# Fitting a minibinder to the mixed surface of ALG13

A surface that is partly oily and partly polar poses two chemical problems at once. A binder has to cover the nonpolar side chains closely, and it has to supply hydrogen-bond partners for the polar groups it shuts away from water. Such a site was the object here, on the UDP-N-acetylglucosamine transferase subunit ALG13 from Alphaproteobacteria.

Target sequence: MIFVTVGSMMAFDRLILSMDKWALAHADGEVLAQIGGGAYRPSHMRWTRMLSPSKFQEAVSNAAVLVAHAGMGSYFVAAKMRKPIVMLPRLAMNREHTTDHQLHTIKWLRDKPGVYAAMSDDELDSAIEKAMAGGHVADADFANFAPEPFLMRVRQFLVN

Starting minibinder, 87 residues: RRRRRSRSSRRRRRRRRRRLARELKEMFRKEKENGFFPEDVYKLFIELFDALEDGDDALAADIGIDLAEISDDIAEIVEAILEVAAE

Structure prediction before any mutation:
């Protein structure tokens, strides 16, 4: 099973359309897509706009491969759950982001184990095939972001 | 209350934003040395602060969206930083 996520409520119809085409071409490949605020409605895969935290964890746990935008949060999900991840960057030219920052993000993420970059739609099939055969993202030894004393210091600095 | 923007006011805002970005970079660098930051999260925060220092609001907003995906705590801090930087 493939789990597709756009990372937030922000639309990413290009990814969702591309994965709907993949699902049509791979009848045995089951796909679930979290599409956020996207306008494209898939015809060949299951989809939802949002998932509760428990349903999201279940979808990731059941997935053989994650397919996501090139966001750091999606990378950390893959690392935590030991899943291979295919990443497609959002592009400013398509109004998917205001800038091309995700192109910079994916350039450094793609060198990590278990990350399979698709720099364009036509690379998704190959990236998914590699992800199915490849290793997972290495565990991130990640504590929760910053202990409360640091968060308080940042808040104090910001009000001064 | 004055709402008019002048060249002097814009210079003062730009200097304030640069100082904000530099102070935040130092605070986060010190905390990273304590081992509480994954390298990738730290790098993304540094990119945010560099964008703020450069006055690149579009880039800062995009980086902020991507940072906010990581956790609710990160989302809260990023929102606060961007609100102060917009003043």
């Amino acid at each position: 099973m493939i789990f597709v996520t756009v990372g937030s409520m922000m639309a990413f119809d290009r990814l969702i359309l591309s994965m709907d085409k993949w699902a049509l071409a791979h009848a045995d490949g089951e796909v679930l897509a979290q599409i956020g605020g996207g306008a494209y409605r898939p015809s060949h895969m299951r989809w939802t706009r949002m998932l509760s935290p428990s349903k999201f964890q279940e979808a990731v746990s059941n997935a053989a491969v994650l397919v996501a935008h090139a966001g750091m949060g999606s990378y950390f999900v893959a690392a935590k759950m030991r899943k291979p991840i295919v990443m497609l960057p959002r592009l400013a030219m398509n109004r998917e982001h205001t800038t091309d920052h995700q192109l910079h993000t994916i350039k450094w993420l793609r060198d990590k184990p278990g990350v399979y970059a698709a720099m364009s739609d036509d690379e998704l099939d190959s990236a998914i095939e590699k992800a199915m055969a490849g290793g997972h993202v290495a565990d991130a030894d990640f504590a929760n972001f910053a202990p409360e004393p640091f968060l308080m210091r940042v808040r104090q600095f910001l009000v001064n | 209350r004055r709402r008019r923007r002048s060249r002097s006011s814009r210079r003062r805002r730009r200097r304030r934003r640069r100082r904000l970005a530099r102070e935040l970079k130092e605070m986060f660098r010190k905390e990273k040395e304590n081992g509480f930051f994954p390298e990738d999260v730290y790098k993304l925060f540094i990119e945010l602060f560099d964008a703020l220092e450069d006055g690149d609001d579009a880039l800062a907003a995009d980086i902020g969206i991507d940072l906010a995906e990581i956790s609710d705590d990160i989302a809260e801090i990023v929102e606060a930083i961007l609100e102060v930087a917009a003043e």

All structures and binding outcomes were computed from modelled interfaces, not measured. At each step, a script made one or more replacements in the running best. Replaced residues always belong to the binder, and the partners they touch belong to the target.

## Step 1: I81V

Ile81, in the binder's fourth helix, rested against target Leu158. Given I81V, the binder was predicted to bind about as well as before. Val81 still reached Leu158, so the missing carbon was probably dispensable. The starting design remained the running best.

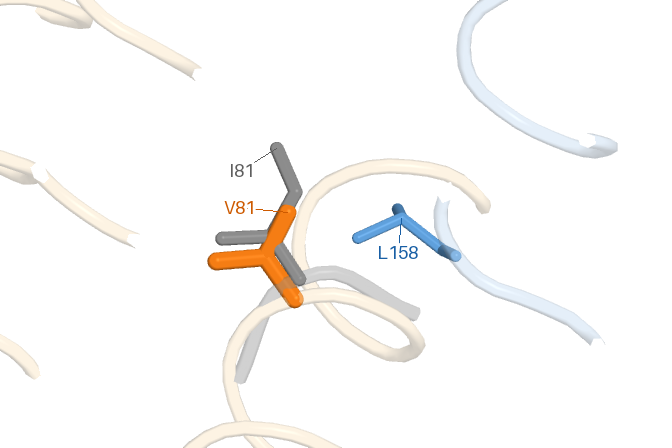
I81V beside target Leu158, with the old side chain gray, the new one orange and the target blue. Each close-up shows one of several predicted models, with close polar atoms joined by dashes; the discussion ignores those that don't recur across predictions.

## Step 2: F28Y

Phe28, in helix 1, lay against target Phe150 and Val154. When F28Y was introduced, the modelled complex was weaker, and the replacement was dropped. Tyr28 kept Phe150 but lost Val154. Tyrosine adds only a hydroxyl, which may have been hard to accommodate among these nonpolar neighbours.

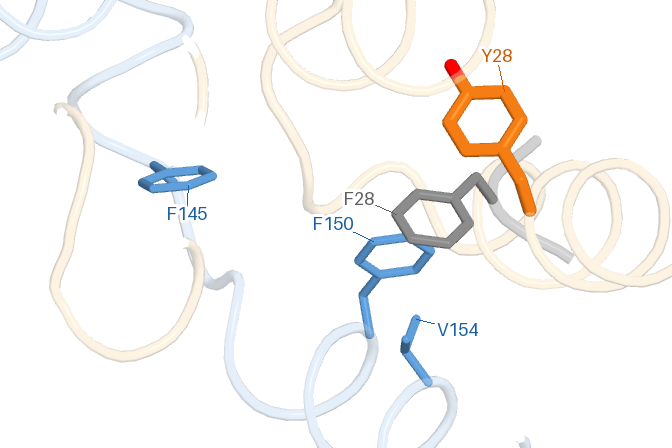
F28Y with target Phe145, Phe150 and Val154.

## Step 3: I74A

Ile74, in helix 4, touched target Phe145. The predicted outcome of I74A was essentially no change, so the running best stood. Even alanine maintained the contact, suggesting that bulk here contributed little.

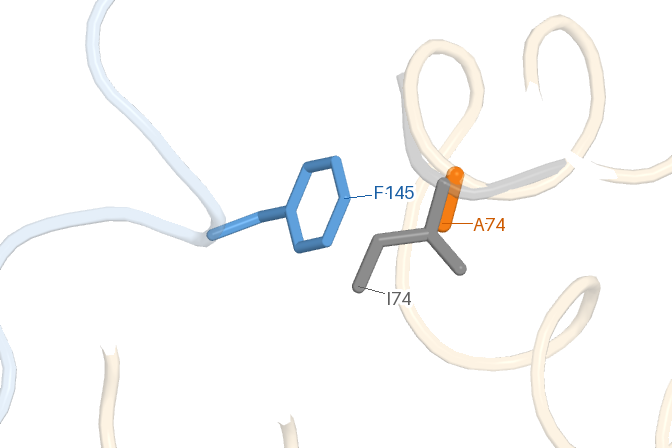
I74A next to target Phe145.

## Step 4: P38G + I74L

Loop residue Pro38 met target Phe76 and Phe142, while Ile74 met Phe145. The P38G + I74L variant showed poorer predicted binding and was set aside. Leu74 retained its partner, but Gly38 made no lasting contact. Glycine removes proline's ring and frees the backbone, making it the likelier cause, although it was not tested alone.

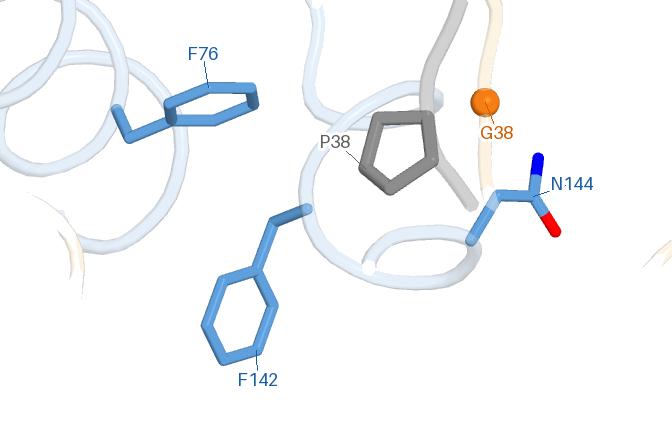
P38G with target Phe76, Phe142 and Asn144.

## Step 5: D73T + A80L

Along helix 4, Asp73 contacted target Leu151, and Ala80 only grazed Leu158. With D73T + A80L, the binder was expected to bind better, and it became the running best. Thr73 touched Glu148 as well as Leu151, and Leu80 lay against Arg155 and Leu158. Fuller coverage by leucine or removal of a negative charge near target Glu148 could have helped; this step could not separate the two.

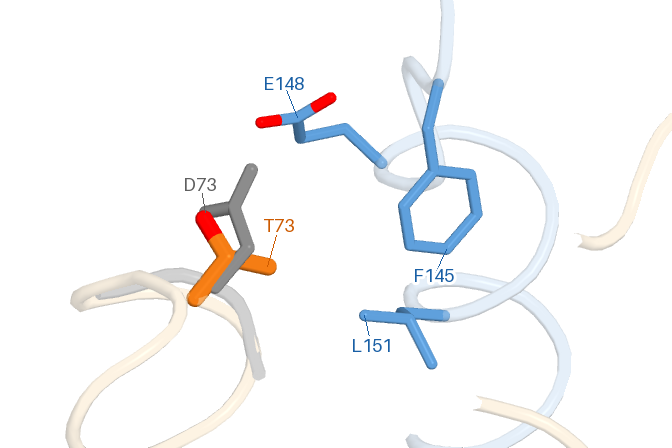
D73T with target Phe145, Glu148 and Leu151.

## Step 6: M27F

Met27, in helix 1, touched target Val154 and Phe157. Introducing M27F made the modelled complex tighter, and the replacement was carried forward. Phe27 kept both partners and added Phe150 and Arg153, while binder Phe36 gained a backbone hydrogen bond to target Ala146. A broad, rigid ring probably covered this face of the target helix better than flexible methionine.

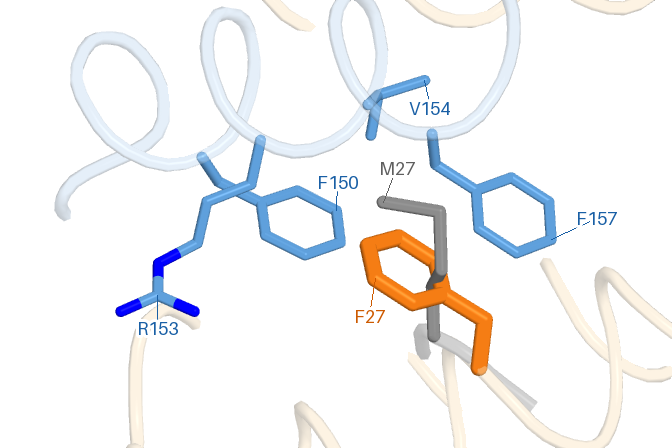
M27F against target Phe150, Arg153, Val154 and Phe157.

## Step 7: L24T + F28L + E69A

In helix 1, Leu24 met target Phe157, and Phe28 met Phe150 and Val154. Glu69, in helix 3, hydrogen-bonded to His69 and Ser74. The computed outcome of L24T + F28L + E69A was a large loss, and none was kept.

The binder shifted on the target. Thr24 still touched Phe157, but Leu28 lost Val154, and Ala69 had only a backbone hydrogen bond to Lys80. Reduced packing and the missing carboxylate may both have mattered.

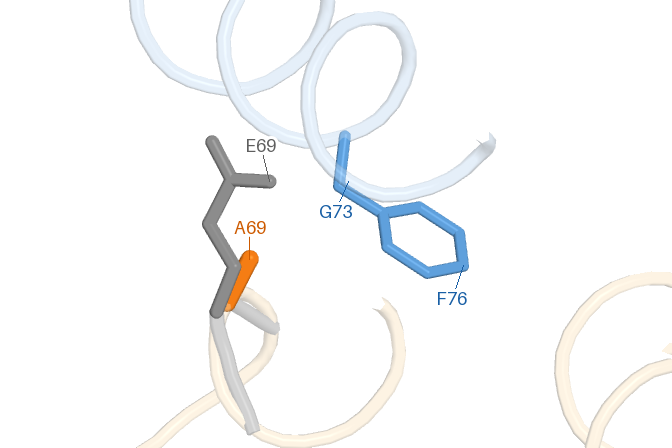
E69A near target Gly73 and Phe76, with the old binder laid onto the new pose.

## Step 8: F37I + S71Q + T73R

Loop residue Phe37 contacted target Phe145, Pro147 and Phe150. Ser71, in another loop, touched Phe145, and Thr73 hydrogen-bonded to Glu148. The F37I + S71Q + T73R variant showed weaker predicted binding and was discarded.

Ile37 retained only Phe150, Gln71 moved to Pro147, and Arg73 formed a salt bridge with Glu148 but left Leu151. The new charge pair apparently did not repay the lost packing, though no single replacement could be blamed.

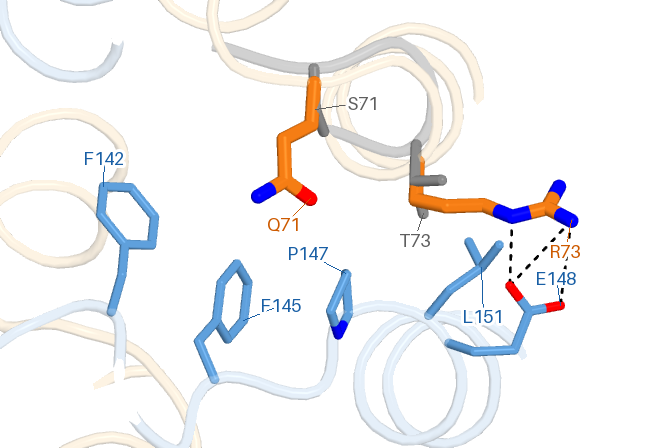
T73R and S71Q with target Phe145, Pro147, Glu148 and Leu151.

## Step 9: D40L + I77A

Asp40, in helix 2, touched target Met72 and formed a salt bridge with Lys112. Ile77, in helix 4, sat against Leu151 and Val154. Given D40L + I77A, the binder was predicted to bind worse, so neither was adopted.

Leu40 spread across Met72, Tyr75, Trp108 and Lys112, whereas Ala77 scarcely reached the target. Losing the salt bridge, the isoleucine's bulk or both probably outweighed leucine's wider contact.

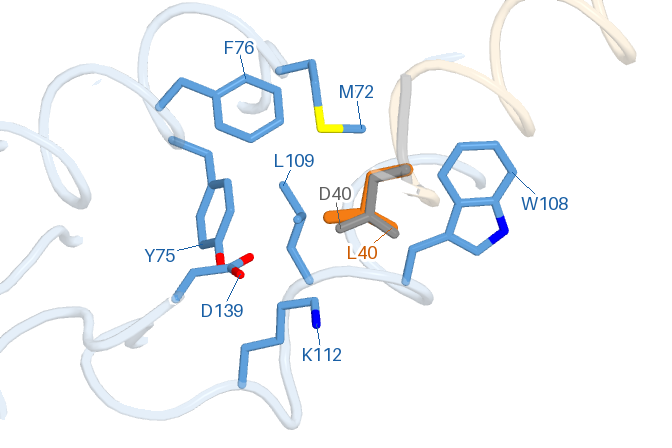
D40L among target Met72, Tyr75, Trp108 and Lys112.

## Step 10: E23L + F37W + L80W

Glu23, in helix 1, brushed target Phe157. Phe37 met Phe145, Pro147 and Phe150, and Leu80 met Arg155 and Leu158. When E23L + F37W + L80W was introduced, the modelled complex was far weaker, and the running best stood.

Leu23 settled on Phe157, Trp37 traded Pro147 for Ala146, and Trp80 added Val154. However, binder Phe28 lost Val154, and binder Phe36 lost its backbone hydrogen bond. The bulky tryptophans may have disturbed their neighbours' fit.

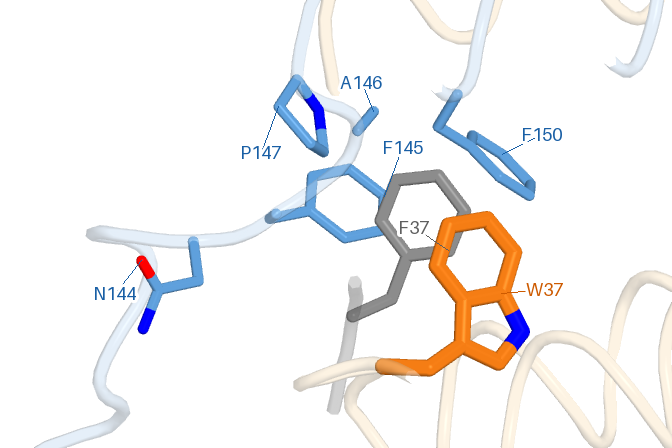
F37W with target Phe145, Ala146, Pro147 and Phe150.

## Step 11: F37I + L44A + I70V

Phe37 again started against target Phe145, Pro147 and Phe150. Leu44, in helix 2, touched Met72 and Trp108, and Ile70, in helix 3, touched Met72, Phe76 and Phe145. The predicted outcome of F37I + L44A + I70V was an improvement, and all three entered the running best.

The binder took up a new position. Ile37 met Phe145 and Phe150, Ala44 met Met72 and Phe76, and Val70 met Gly73, Phe76 and Phe142, with a backbone hydrogen bond to Lys80. Smaller nonpolar side chains may have let the helices settle more favorably. The credit belonged to the combination, particularly as F37I had also been part of a loss in step 8.

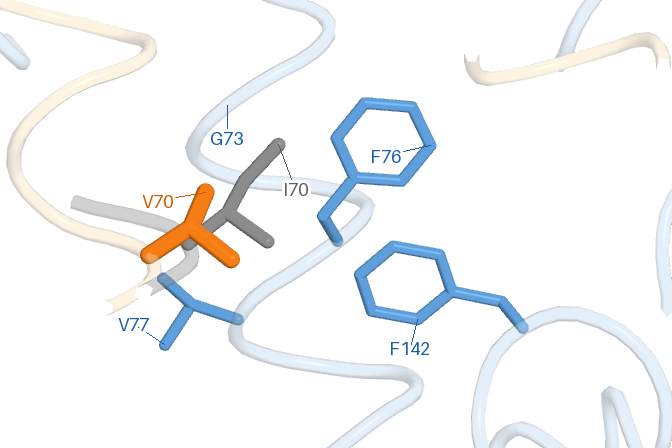
I70V with target Gly73, Phe76, Val77 and Phe142, the old binder overlaid on the new pose.

## Step 12: T73S

Thr73 touched target Pro147, Glu148 and Leu151, hydrogen-bonding to the glutamate. The T73S variant showed roughly unchanged predicted binding and was not retained. Ser73 kept Pro147 and Leu151 but lost Glu148, suggesting that this hydrogen bond was worth little overall.

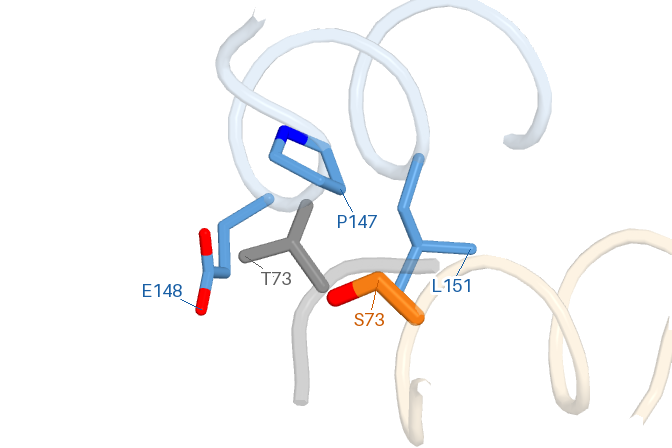
T73S beside target Pro147, Glu148 and Leu151.

## Step 13: E39K + E47R + D62L

In helix 2, Glu39 touched target Trp108 and Glu47 hydrogen-bonded to Thr105. Asp62, in helix 3, hydrogen-bonded to Ser8 and His97. With E39K + E47R + D62L, the binder was expected to bind far worse, and the set was rejected.

The variant could not be placed reliably, so its contacts offered no explanation. Reversing two charges and removing a hydrogen-bonding carboxylate plausibly spoiled the polar match.

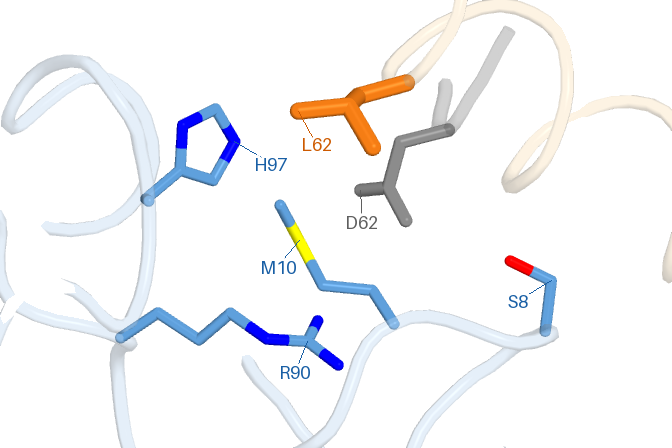
D62L with target Ser8, Met10, Arg90 and His97.

## Step 14: F27Y + I37Q

Phe27 covered target Phe150, Arg153, Val154 and Phe157, while Ile37 touched Phe145 and Phe150. Once F27Y + I37Q was introduced, the computed complex was much weaker, and the pair was dropped. No trustworthy arrangement emerged from which to read contacts. Both replacements brought polar groups to a largely oily patch, where shedding their water may have been costly.

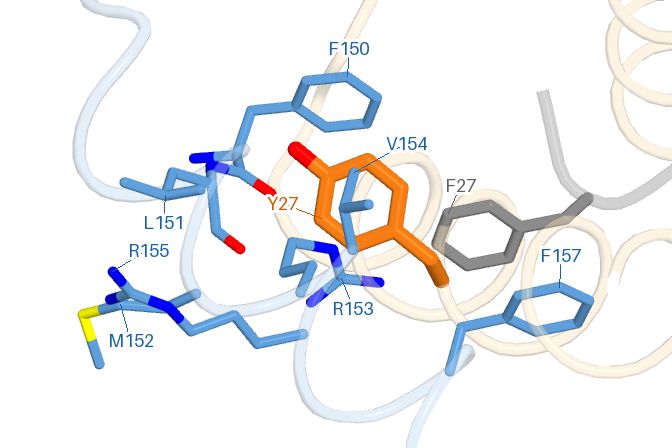
F27Y laid onto the earlier design's pose, near target Phe150, Arg153, Val154 and Phe157.

## Step 15: L24G + I65E

Leu24 leaned on target Phe157, and Ile65, in helix 3, on Ser8. The modelled outcome of L24G + I65E was a loss, leaving the running best unchanged. Glu65 gained a hydrogen bond to Ser8, but Gly24 hardly reached Phe157. Glycine offers no side chain and tends to destabilize helices, which could explain the result.

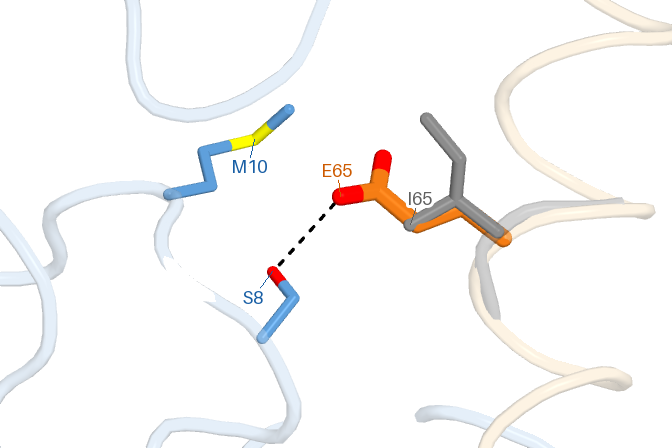
I65E near target Ser8 and Met10, with the old binder laid onto the new pose.

## Step 16: F28V + D66E

Phe28 contacted target Phe150 and Val154. Asp66, in helix 3, hydrogen-bonded to His69, Ser74 and the backbone of Met72, Gly73 and Ser74. The F28V + D66E variant showed far poorer predicted binding and was discarded.

Val28 lost Val154, and Glu66 bonded instead to His97, His101 and Gln102. Backbone NH groups at the start of a helix suit a carboxylate, and glutamate may have been too long for that niche in the target. Either replacement could have contributed.

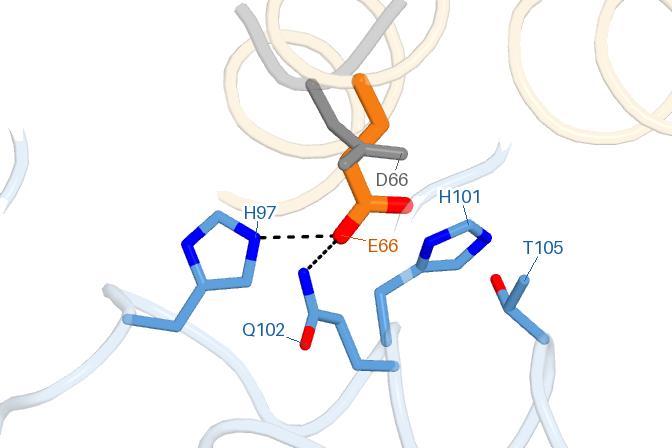
D66E with target His97, His101, Gln102 and Thr105, the old binder overlaid on the new pose.

## Step 17: T73D

Thr73 still lay against target Pro147, Glu148 and Leu151. Given T73D, which restored the starting residue, the binder was predicted to bind much the same, so threonine stayed. Asp73 kept those partners and hydrogen-bonded to the Glu148 backbone. This tolerance pointed to A80L as the likelier source of the gain in step 5, although the binder had changed since then.

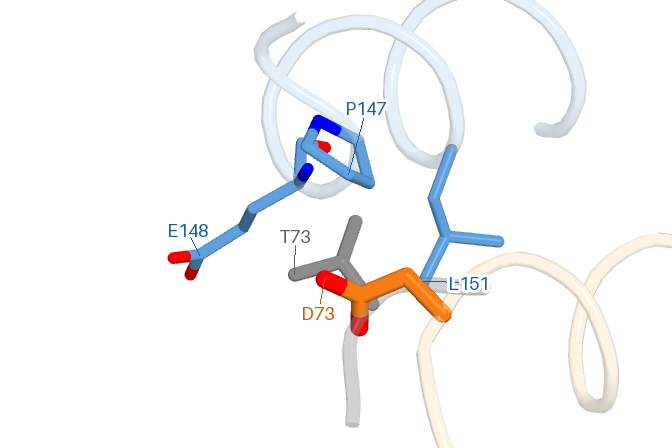
T73D beside target Pro147, Glu148 and Leu151.

## Step 18: F27V + F36Y + L67H

Phe27 spanned target Phe150, Arg153, Val154 and Phe157. Loop residue Phe36 touched Arg153, and Leu67, in helix 3, touched Phe76. When F27V + F36Y + L67H was introduced, the modelled complex was weaker, and the set was not kept.

Tyr36 retained Arg153, but Val27 reached only Phe157, and His67 left Phe76 to skim Met72 and Gly73. Thinner nonpolar coverage at either position was a plausible cause.

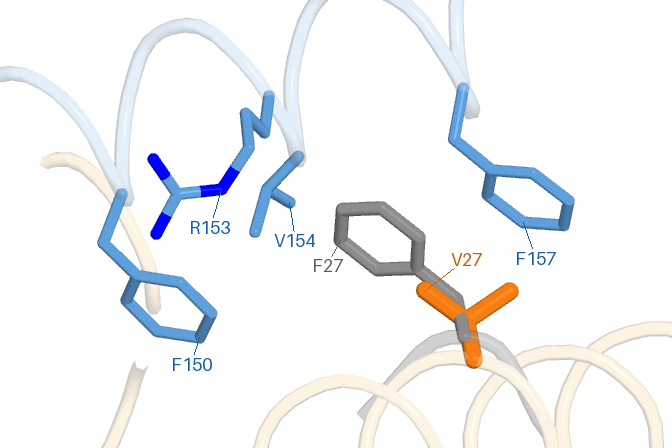
F27V with target Phe150, Arg153, Val154 and Phe157.

## What this target wants from a binder

The overall best design came from step 11 and carried M27F + F37I + L44A + I70V + D73T + A80L. Its interface was modelled with confidence, and its predicted binding was far better than the start's.

Final sequence: RRRRRSRSSRRRRRRRRRRLARELKEFFRKEKENGFIPEDVYKAFIELFDALEDGDDALAADIGIDLAEVSDTIAEIVELILEVAAE

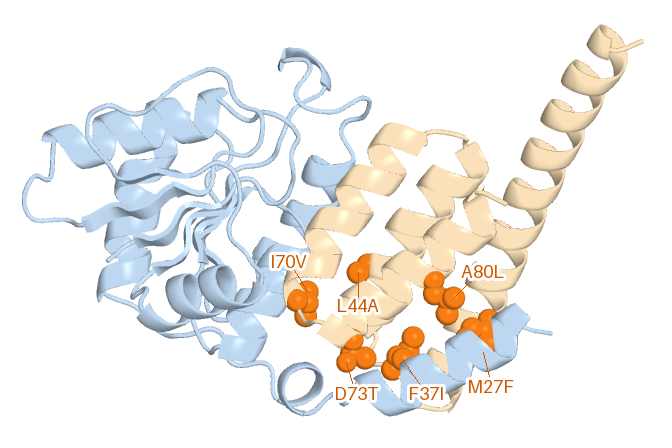
The final complex, with the target pale blue, the binder pale orange and side chains that differ from the start as orange spheres.

The predictions favored close nonpolar coverage of the target helix bearing Phe150, Val154, Phe157 and Leu158. Phenylalanine at binder positions 27 and 28 had the clearest support, each from a single replacement. Combined replacements suggested substantial aliphatic side chains at 24, 77 and 80. Around target Phe76 and Phe145, the models favored keeping binder Pro38 and adopting the smaller Ile37, Ala44 and Val70 together.

For the polar regions, the favored design used carboxylates: binder Asp66 at the helix beginning with target Met72, Asp62 at target Ser8 and His97, and Asp40 at target Lys112. None of these was tested in isolation. Binder positions 73, 74 and 81 tolerated the single replacements tried.

The predictions argued against a hydroxyl at binder position 28. Less directly, they disfavored polar groups at 27 and 37, glycine at 24 or 38, paired tryptophans at 37 and 80, and wholesale removal of the interface's acidic side chains.